Substitutions in a nanobody against a bacterial relaxase domain

The target was a bacterial relaxase/mobilisation nuclease domain-containing protein: MDILTQKRITDNGDGAGYFRHCVNYVYKDKLEPGEKLILTKGYGVCDTNPKYTYTQMYGVKEYFGKTGDNPVMHLVVSFDKNKVFDSITACNLTEIIAQHLRKNYQVITAVHYENQGGSLYHAHFVVNTVDIYNGKLYHSGIYELGQLAIFIHNLTGNFCKTEIKYEDPTK

The starting nanobody, numbered sequentially, was: DVQLQASGGGSVQAGGSLRLSCVASQNISRFLAMGWYRQVPGSQRERVALIFRRGTNYAGSVEGRFTISRDNAKNSIYLQMNNLKPEDSAVYYCRAFTSDGYWGQGTQVTVSS

Computed backbone of the complex, before any changes:
């Protein structure tokens, strides 16, 4: 079973801190034992330096006046370890999902290795939810998460469970 | 718009072999991936094999028996199916991925014991 997780923050009100945290986490600026950063890749944004990635995404938010809570979407796809057990497959699947998700948005992605539960490879997608052409915010509800899970299911041939996890980045 | 034409299905006895072909209407080097999926009546389509720009991936039930390959000059992918089993009987569909997925028409594979 694959798992599509949307990570959210609702209780601390620090949208700028959360946005920076999400970008830094994609680059795996802090590794735990047994964790590896496999690949980072940007779509409409720099993918070699988290400071440049953040600055470019923030620049789009600033241009359209969307710098308030710095709207961001953080998605994680945890691939079934019995179906995806090599980094090349994980990276290729991540690119297909990113190109489907991206549309008119900047996306920074990474593939992390972490042998946890039913997964070895975790694909992270941090999306600047401000459309680069018209500045409209991406609508991210339960329906849209479900549609993405259907796309992933059809791509991998595995049932894709959805979940929402709330984070406190200060803990 | 991408059109995909699958062929090579048929009937074969268990232990036999078949080769499926899928021809695309566009240059397949522009695709992120292509692959084969299969469906039995009353079930969802399942992934059989994917071929990426670099690398391949197989369903566990077909690994070691099936081989996916690509010929960019012919705008085609192939599925060589060896040591076929009755459980491999299904309609096989070719698929191509860009920012979305495109399906070909199915080709029937029937494996009799």
């Amino acid at each position: 079973m694959d798992i599509l997780t949307q990570k959210r923050i609702t209780d601390n009100g620090d949208g700028a801190g959360y946005f920076r945290h999400c970008v830094n986490y994609v680059y795996k600026d802090k590794l735990e034992p047994g964790e590896k950063l496999i690949l980072t890749k940007g779509y409409g944004v720099c993918d070699t330096n988290p400071k440049y990635t953040y600055t470019q995404m923030y620049g789009v938010k600033e241009y359209f006046g969307k710098t308030g809570d710095n709207p961001v979407m953080h998605l994680v796809v945890s691939f079934d370890k019995n179906k995806v057990f090599d980094s090349i497959t994980a990276c290729n699947l991540t690119e297909i999902i990113a190109q489907h998700l991206r549309k008119n948005y900047q996306v920074i992605t990474a593939v992390h290795y972490e042998n946890q539960g039913g997964s070895l490879y975790h694909a992270h997608f941090v999306v600047n939810t401000v459309d680069i052409y018209n500045g409209k915010l991406y609508h991210s509800g339960i329906y849209e998460l479900g549609q993405l899970a259907i796309f992933i299911h059809n791509l991998t041939g595995n049932f894709c469970k959805t979940e929402i996890k709330y984070e406190d980045p200060t803990k | 718009d991408v059109q995909l034409q699958a062929s090579g299905g048929g009937s074969v006895q268990a232990g036999g072999s078949l080769r499926l072909s899928c021809v695309a209407s566009q240059n397949i080097s522009r695709f992120l991936a292509m692959g084969w999926y299969r469906q039995v009546p009353g079930s969802q389509r399942e992934r059989v094999a994917l071929i990426f720009r670099r690398g391949t991936n197989y369903a566990g039930s077909v690994e070691g028996r099936f081989t996916i390959s690509r010929d960019n000059a012919k705008n085609s992918i192939y599925l060589q199916m060896n040591n076929l089993k009755p459980e491999d009987s299904a309609v096989y569909y070719c698929r191509a991925f860009t920012s979305d997925g495109y399906w070909g028409q199915g080709t029937q594979v029937t494996v009799s014991s």

Nobody measured binding here; all structures and outcomes were computed predictions.

We begin with p.Asn57Leu in CDR2, where asparagine rested against the target's Thr89. The interaction was predicted to benefit, and this mutant became the parent sequence. Yet leucine only grazed the target's Leu93, and the binder's Tyr37 and Ser99 each lost a hydrogen bond, so the contacts did not explain the gain.

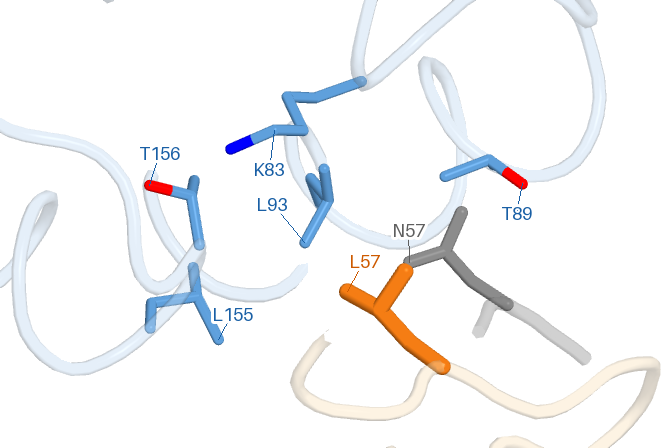
Here is p.Asn57Leu near target Thr89 and Leu93, with the old side chain gray, the new one orange and target residues blue. Dashes in these pictures mark polar contacts in a single prediction; the text follows the consensus of the predictions, so the two can differ.

Next came p.Arg54Leu in CDR2 with p.Phe97Glu in CDR3. The arginine's backbone hydrogen-bonded to target Asn92, while the phenylalanine lay on target Ile96, Phe151 and Leu155. Predicted affinity was greatly reduced, and the parent stayed. The mutant could not be placed reliably. A charge on that hydrophobic patch was a plausible cause, though neither substitution was tested alone.

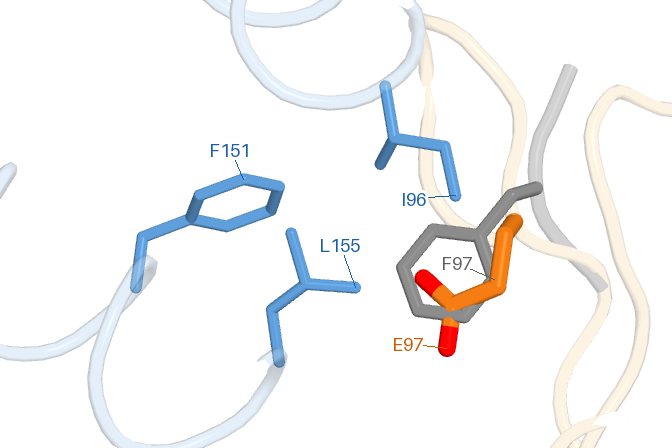
The p.Phe97Glu substitution is overlaid on the parent's pose beside target Ile96, Phe151 and Leu155.

Then p.Leu32Phe in CDR1 was paired with p.Leu57Ala. Leu32 sat against target Glu95, Ile96 and Gln99, and Leu57 brushed target Leu93. Modelled affinity was severely compromised. Phe32 kept only Gln99, and Ala57 skimmed target Thr89. The rigid ring perhaps fitted this stretch of helix less well than leucine.

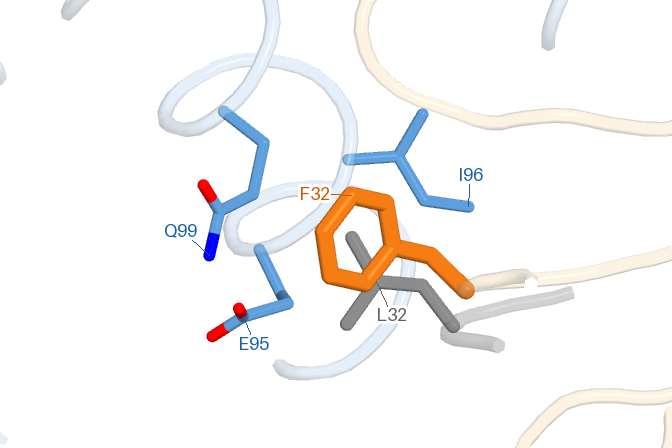
This is p.Leu32Phe with target Glu95, Ile96 and Gln99.

Within CDR3, p.Phe97Tyr came with p.Thr98Gly. Phe97 covered the hydrophobic patch, and Thr98 lightly met target Gln99. Under this pair, expected affinity moved upward, and both substitutions entered the parent sequence. Tyrosine kept Ile96, Phe151 and Leu155, and glycine still grazed Gln99. Glycine may have let the loop settle, but the contacts revealed no cause.

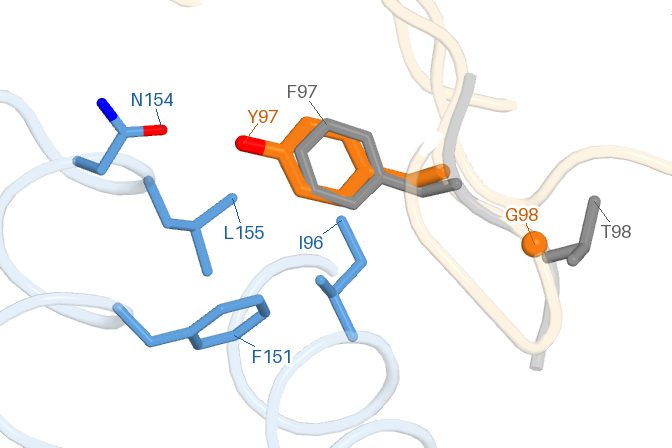
Here are p.Phe97Tyr and p.Thr98Gly near target Ile96, Phe151, Asn154 and Leu155.

Another mutant combined p.Leu32Ser, p.Phe52Ile and p.Ser99Arg, one in each CDR. Leu32 lay along the target's Glu95, Ile96 and Gln99, Phe52 against its Asn92, Leu93 and Ile96, and Ser99 just reached its Gln99. With these applied, binding was predicted to go down sharply. No dependable complex emerged, possibly because two hydrophobic side chains on the same helix had shrunk together.

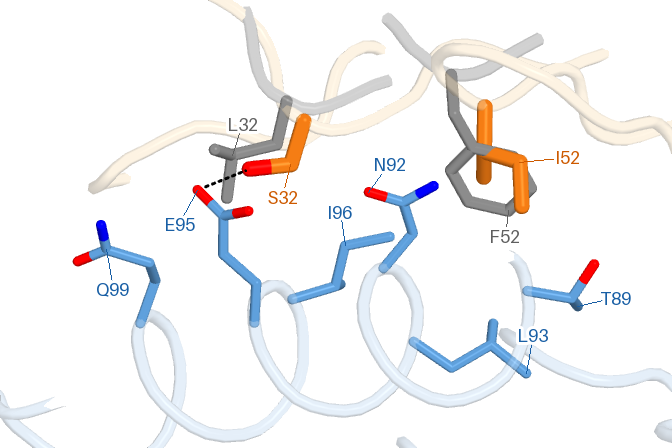
These are p.Phe52Ile and p.Leu32Ser along target Asn92, Leu93, Glu95, Ile96 and Gln99.

We turn to p.Arg54Asp, p.Leu57Asn and p.Tyr97Trp. Arg54 bonded through its backbone to target Asn92, Leu57 brushed target Thr89 and Leu93, and Tyr97 occupied the hydrophobic patch. The modelled interaction benefited, making this the new parent sequence. Asp54 hydrogen-bonded to Asn92, the restored Asn57 leaned on Thr89, and Trp97 added target Asn154 to the patch contacts. In the framework, Tyr37 shifted from target Asn154 to Leu155 and Arg47 gained a bond to the backbone of target Lys83, while CDR2's Phe52 left Leu93. Broader coverage by tryptophan may have helped, though the credit could not be divided here.

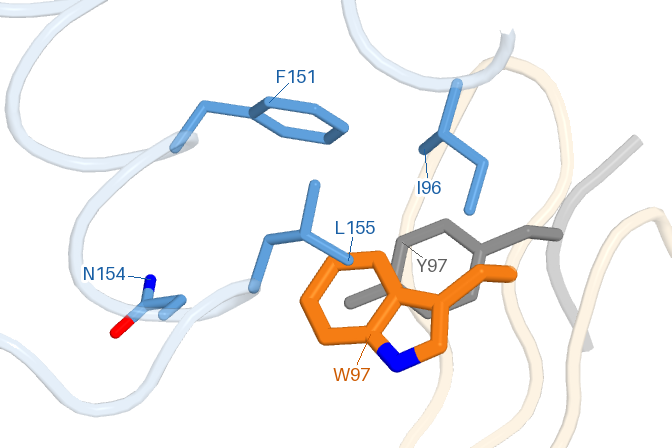
This is p.Tyr97Trp among target Ile96, Phe151, Asn154 and Leu155.

Then p.Ser99Arg was tried alone. The serine now touched target Gln99 and made a backbone hydrogen bond to target His100. Predicted affinity was essentially unchanged, so the parent kept serine. Arginine preserved both contacts, as suits a bond made by the main chain. This suggested that it had not driven the earlier triple mutant's decline.

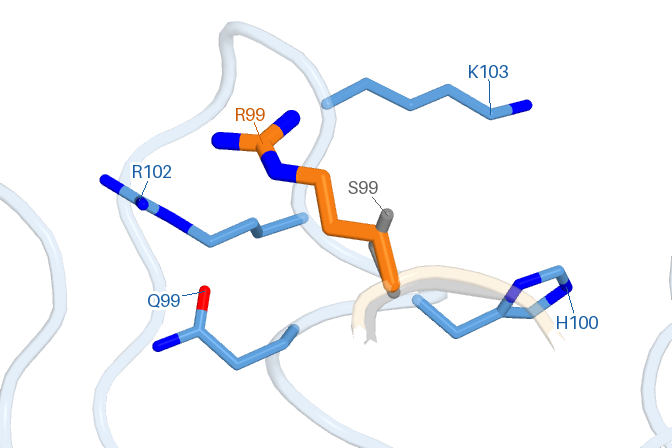
Here is p.Ser99Arg near target Gln99, His100, Arg102 and Lys103.

Next were p.Leu50Trp and p.Phe52Asn in CDR2, with p.Ser99Asp. Leu50 grazed target Leu93 and Leu155, Phe52 rested on target Thr89 and Asn92, and Ser99 met target Gln99 and His100. Computed affinity was badly compromised, and the binder's position became uncertain. Crowding at 50, the missing ring at 52 or the charge at 99 could each have contributed.

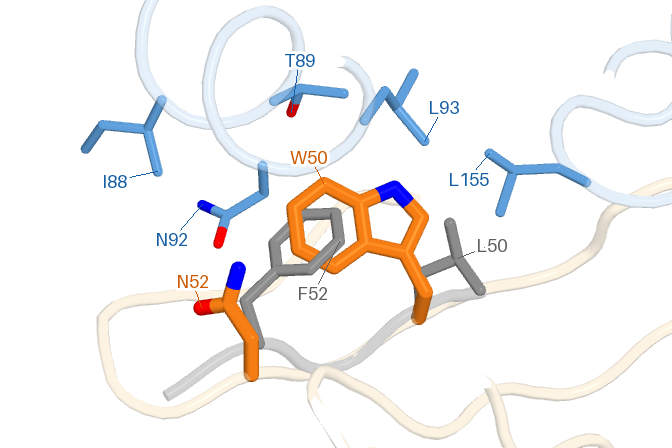
The p.Leu50Trp and p.Phe52Asn substitutions are overlaid on the parent's pose near target Thr89, Asn92, Leu93 and Leu155.

The single substitution p.Trp97Leu replaced the ring spanning target Ile96, Phe151, Asn154 and Leu155. Under it, predicted affinity moved far downward. Leucine reached only Ile96 and Leu155, and the binder's Tyr37 no longer nestled against Leu155. Being hydrophobic was apparently not enough: phenylalanine, tyrosine and tryptophan had all reached Phe151, which suggested a need for a broad aromatic face.

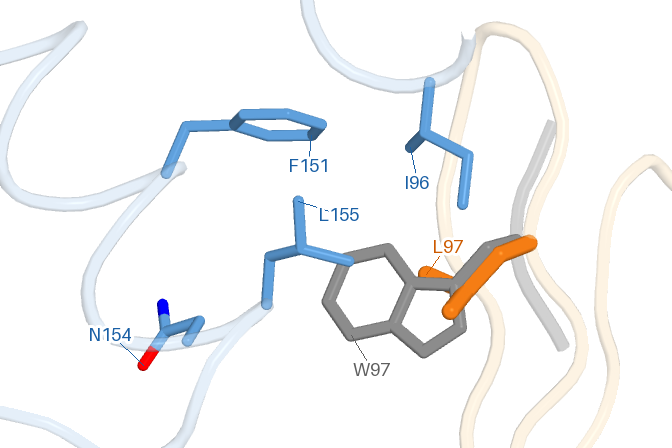
This is p.Trp97Leu beside target Ile96, Phe151, Asn154 and Leu155.

Now consider p.Leu32Trp with p.Asp100Thr in CDR3. Leu32 contacted target Glu95, Ile96 and Gln99, while Asp100 skimmed target His100 and Phe151. Binding was expected to go down steeply. Trp32 kept all of leucine's partners, but Thr100 made no lasting contact. The binder's Arg47 lost target Lys83, and its Tyr37 and Ser99 lost packing. Either extra bulk or the missing aspartate might have shifted the fit.

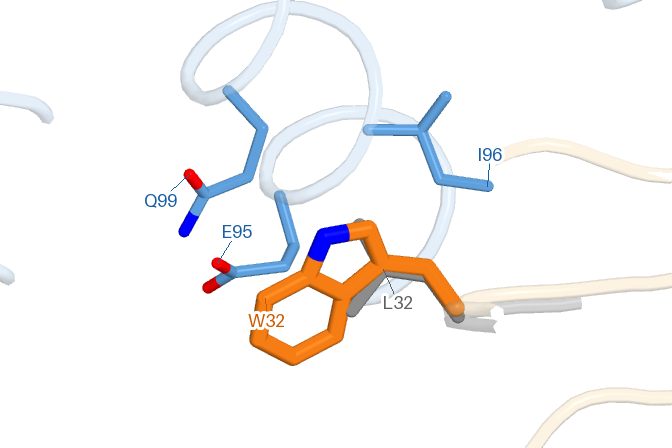
Here is p.Leu32Trp against target Glu95, Ile96 and Gln99.

The following mutant carried p.Thr56Phe in CDR2, with p.Arg95Tyr and p.Gly98Met in CDR3. Thr56 and Gly98 only brushed target Thr89 and Ile96, respectively, whereas Arg95 hydrogen-bonded to the backbone of target Asn154. The predicted interaction suffered greatly, with no trustworthy arrangement of the partners. Arginine suits a backbone carbonyl, so its loss may have mattered, as may the added bulk at 56 and 98.

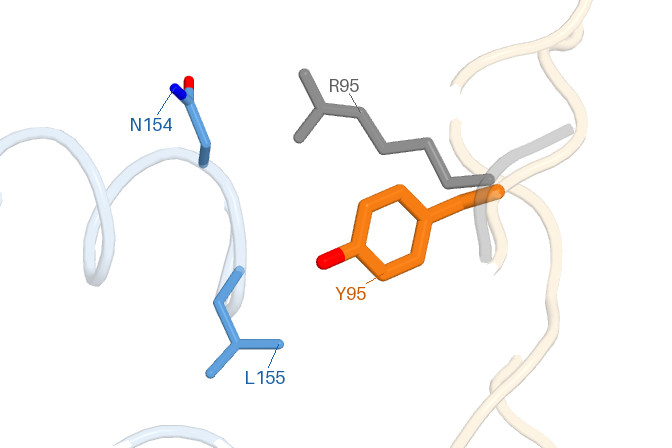
This is p.Arg95Tyr near target Asn154 and Leu155.

Back in CDR2, p.Phe52Ile accompanied p.Asp54Gln. Phe52 covered target Thr89 and Asn92, and Asp54 hydrogen-bonded to that same Asn92. Modelled affinity was strongly reduced, and the binding geometry was unresolved. Branched isoleucine may have replaced the flat ring poorly, or glutamine may have been too long for aspartate's bond.

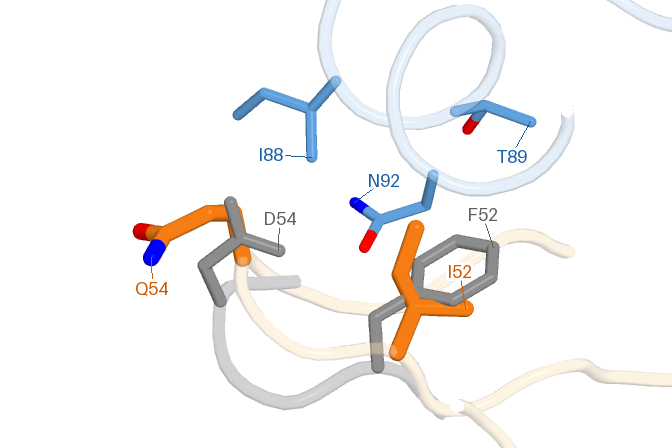
The p.Phe52Ile and p.Asp54Gln pair is overlaid on the parent's pose beside target Ile88, Thr89 and Asn92.

Then came p.Asn57Tyr with p.Asp100Ile. Asn57 rested on target Thr89, and Asp100 lightly touched target His100 and Phe151. Expected affinity was heavily compromised. Tyr57 spread over target Val84, Thr89, Leu93 and Thr156, but Ile100 had no stable partner. Framework Tyr37 traded target Leu155 for Asn154, and Arg47 lost target Lys83. New local contacts may thus have come at the framework's expense, although Asp100 had also gone.

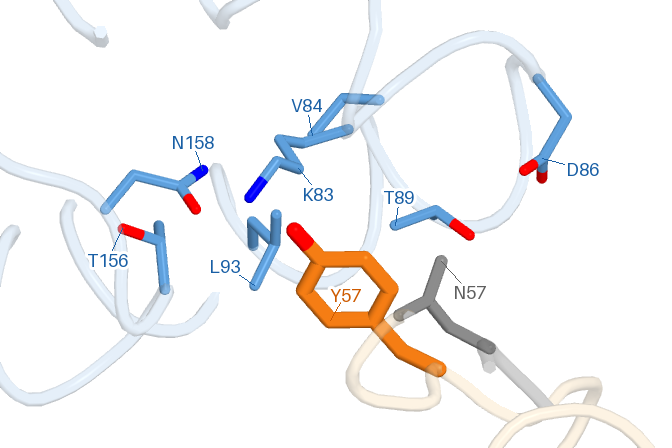
Here is p.Asn57Tyr among target Val84, Thr89, Leu93 and Thr156.

Another combination was p.Leu32Pro, p.Leu50Pro and p.Arg95Leu. Leu32 lay on the target's Glu95, Ile96 and Gln99, Leu50 grazed its Leu93 and Leu155, and Arg95 bonded to its Asn154 backbone. Under these substitutions, computed affinity moved far downward, and no convincing complex formed. Prolines could have distorted the binder's backbone, and a leucine side chain could not supply arginine's hydrogen bond.

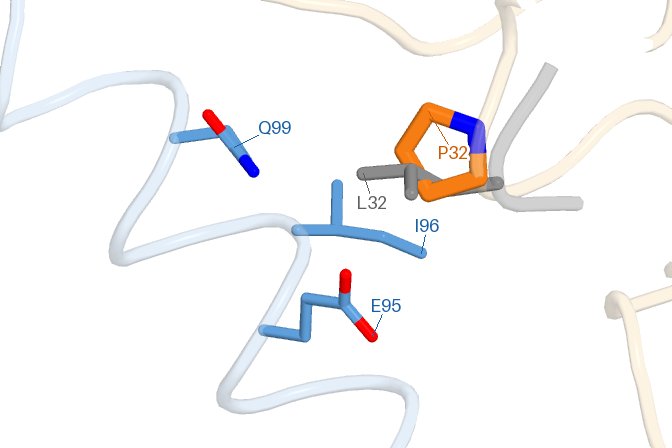
This is p.Leu32Pro beside target Glu95, Ile96 and Gln99.

With p.Phe52Leu and p.Asn57Gln, both residues leaning on target Thr89 were replaced, Phe52 having also touched target Asn92. Binding was predicted to go down markedly. Leu52 retained only Asn92, while Gln57 bonded to the backbone of target Lys83. The binder's Arg47 exchanged that partner for target Leu155 and Gly157, and its Tyr37 slipped to target Asn154. Uncovering Thr89 and rearranging the framework contacts probably outweighed the new bonds.

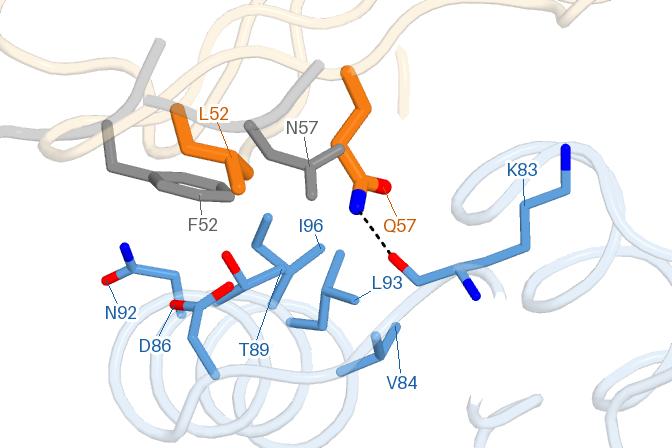
Here are p.Phe52Leu and p.Asn57Gln near target Lys83, Thr89 and Asn92.

The substitution p.Asp54Asn removed the charge from the residue hydrogen-bonded to target Asn92. The modelled interaction was about the same, and the parent kept aspartate. Asparagine made the bond too, suggesting that the negative charge was dispensable.

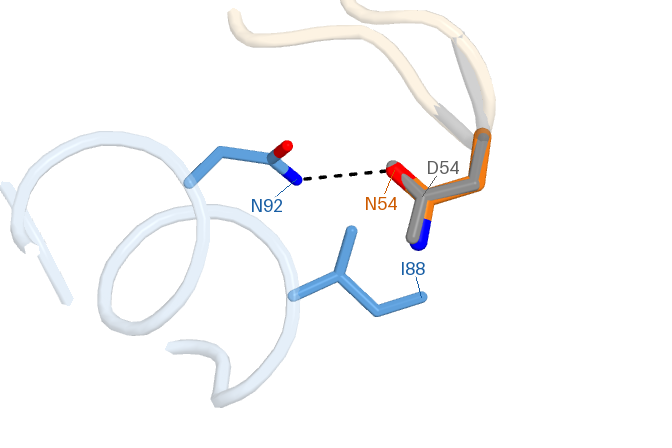
This is p.Asp54Asn beside target Ile88 and Asn92.

The best design overall therefore carried p.Arg54Asp, p.Phe97Trp and p.Thr98Gly, with position 57 back at asparagine. It was predicted to bind far better than the start, through a confidently modelled interface.

Its sequence was: DVQLQASGGGSVQAGGSLRLSCVASQNISRFLAMGWYRQVPGSQRERVALIFRDGTNYAGSVEGRFTISRDNAKNSIYLQMNNLKPEDSAVYYCRAWGSDGYWGQGTQVTVSS

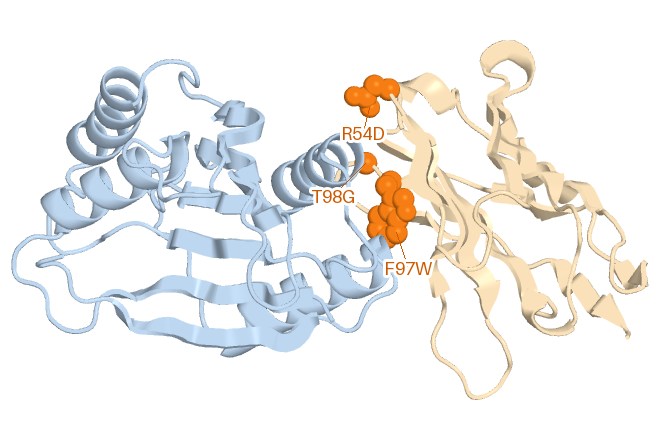
The whole final complex has the target pale blue, the binder pale orange and the side chains differing from the start as orange spheres.

So what did this target want? Most clearly, the predictions favored a large aromatic at binder position 97, with tryptophan covering target Ile96, Phe151, Asn154 and Leu155. They favored keeping the binder's Leu32 and Phe52 along the target helix from Thr89 to Gln99, and its Tyr37, Arg47 and Arg95 as hydrogen-bond partners for the target backbone at Lys83 and Asn154 to Thr156. Binder position 54 accepted aspartate or asparagine against target Asn92, 57 did well with asparagine or leucine, and 99 tolerated serine or arginine.

The predictions argued against shrinking the binder's residue 97 to leucine. Every mutant that replaced its Leu32, Leu50, Phe52, Arg95 or Asp100 also fared far worse, but those substitutions always had company, so they are cautions rather than isolated effects.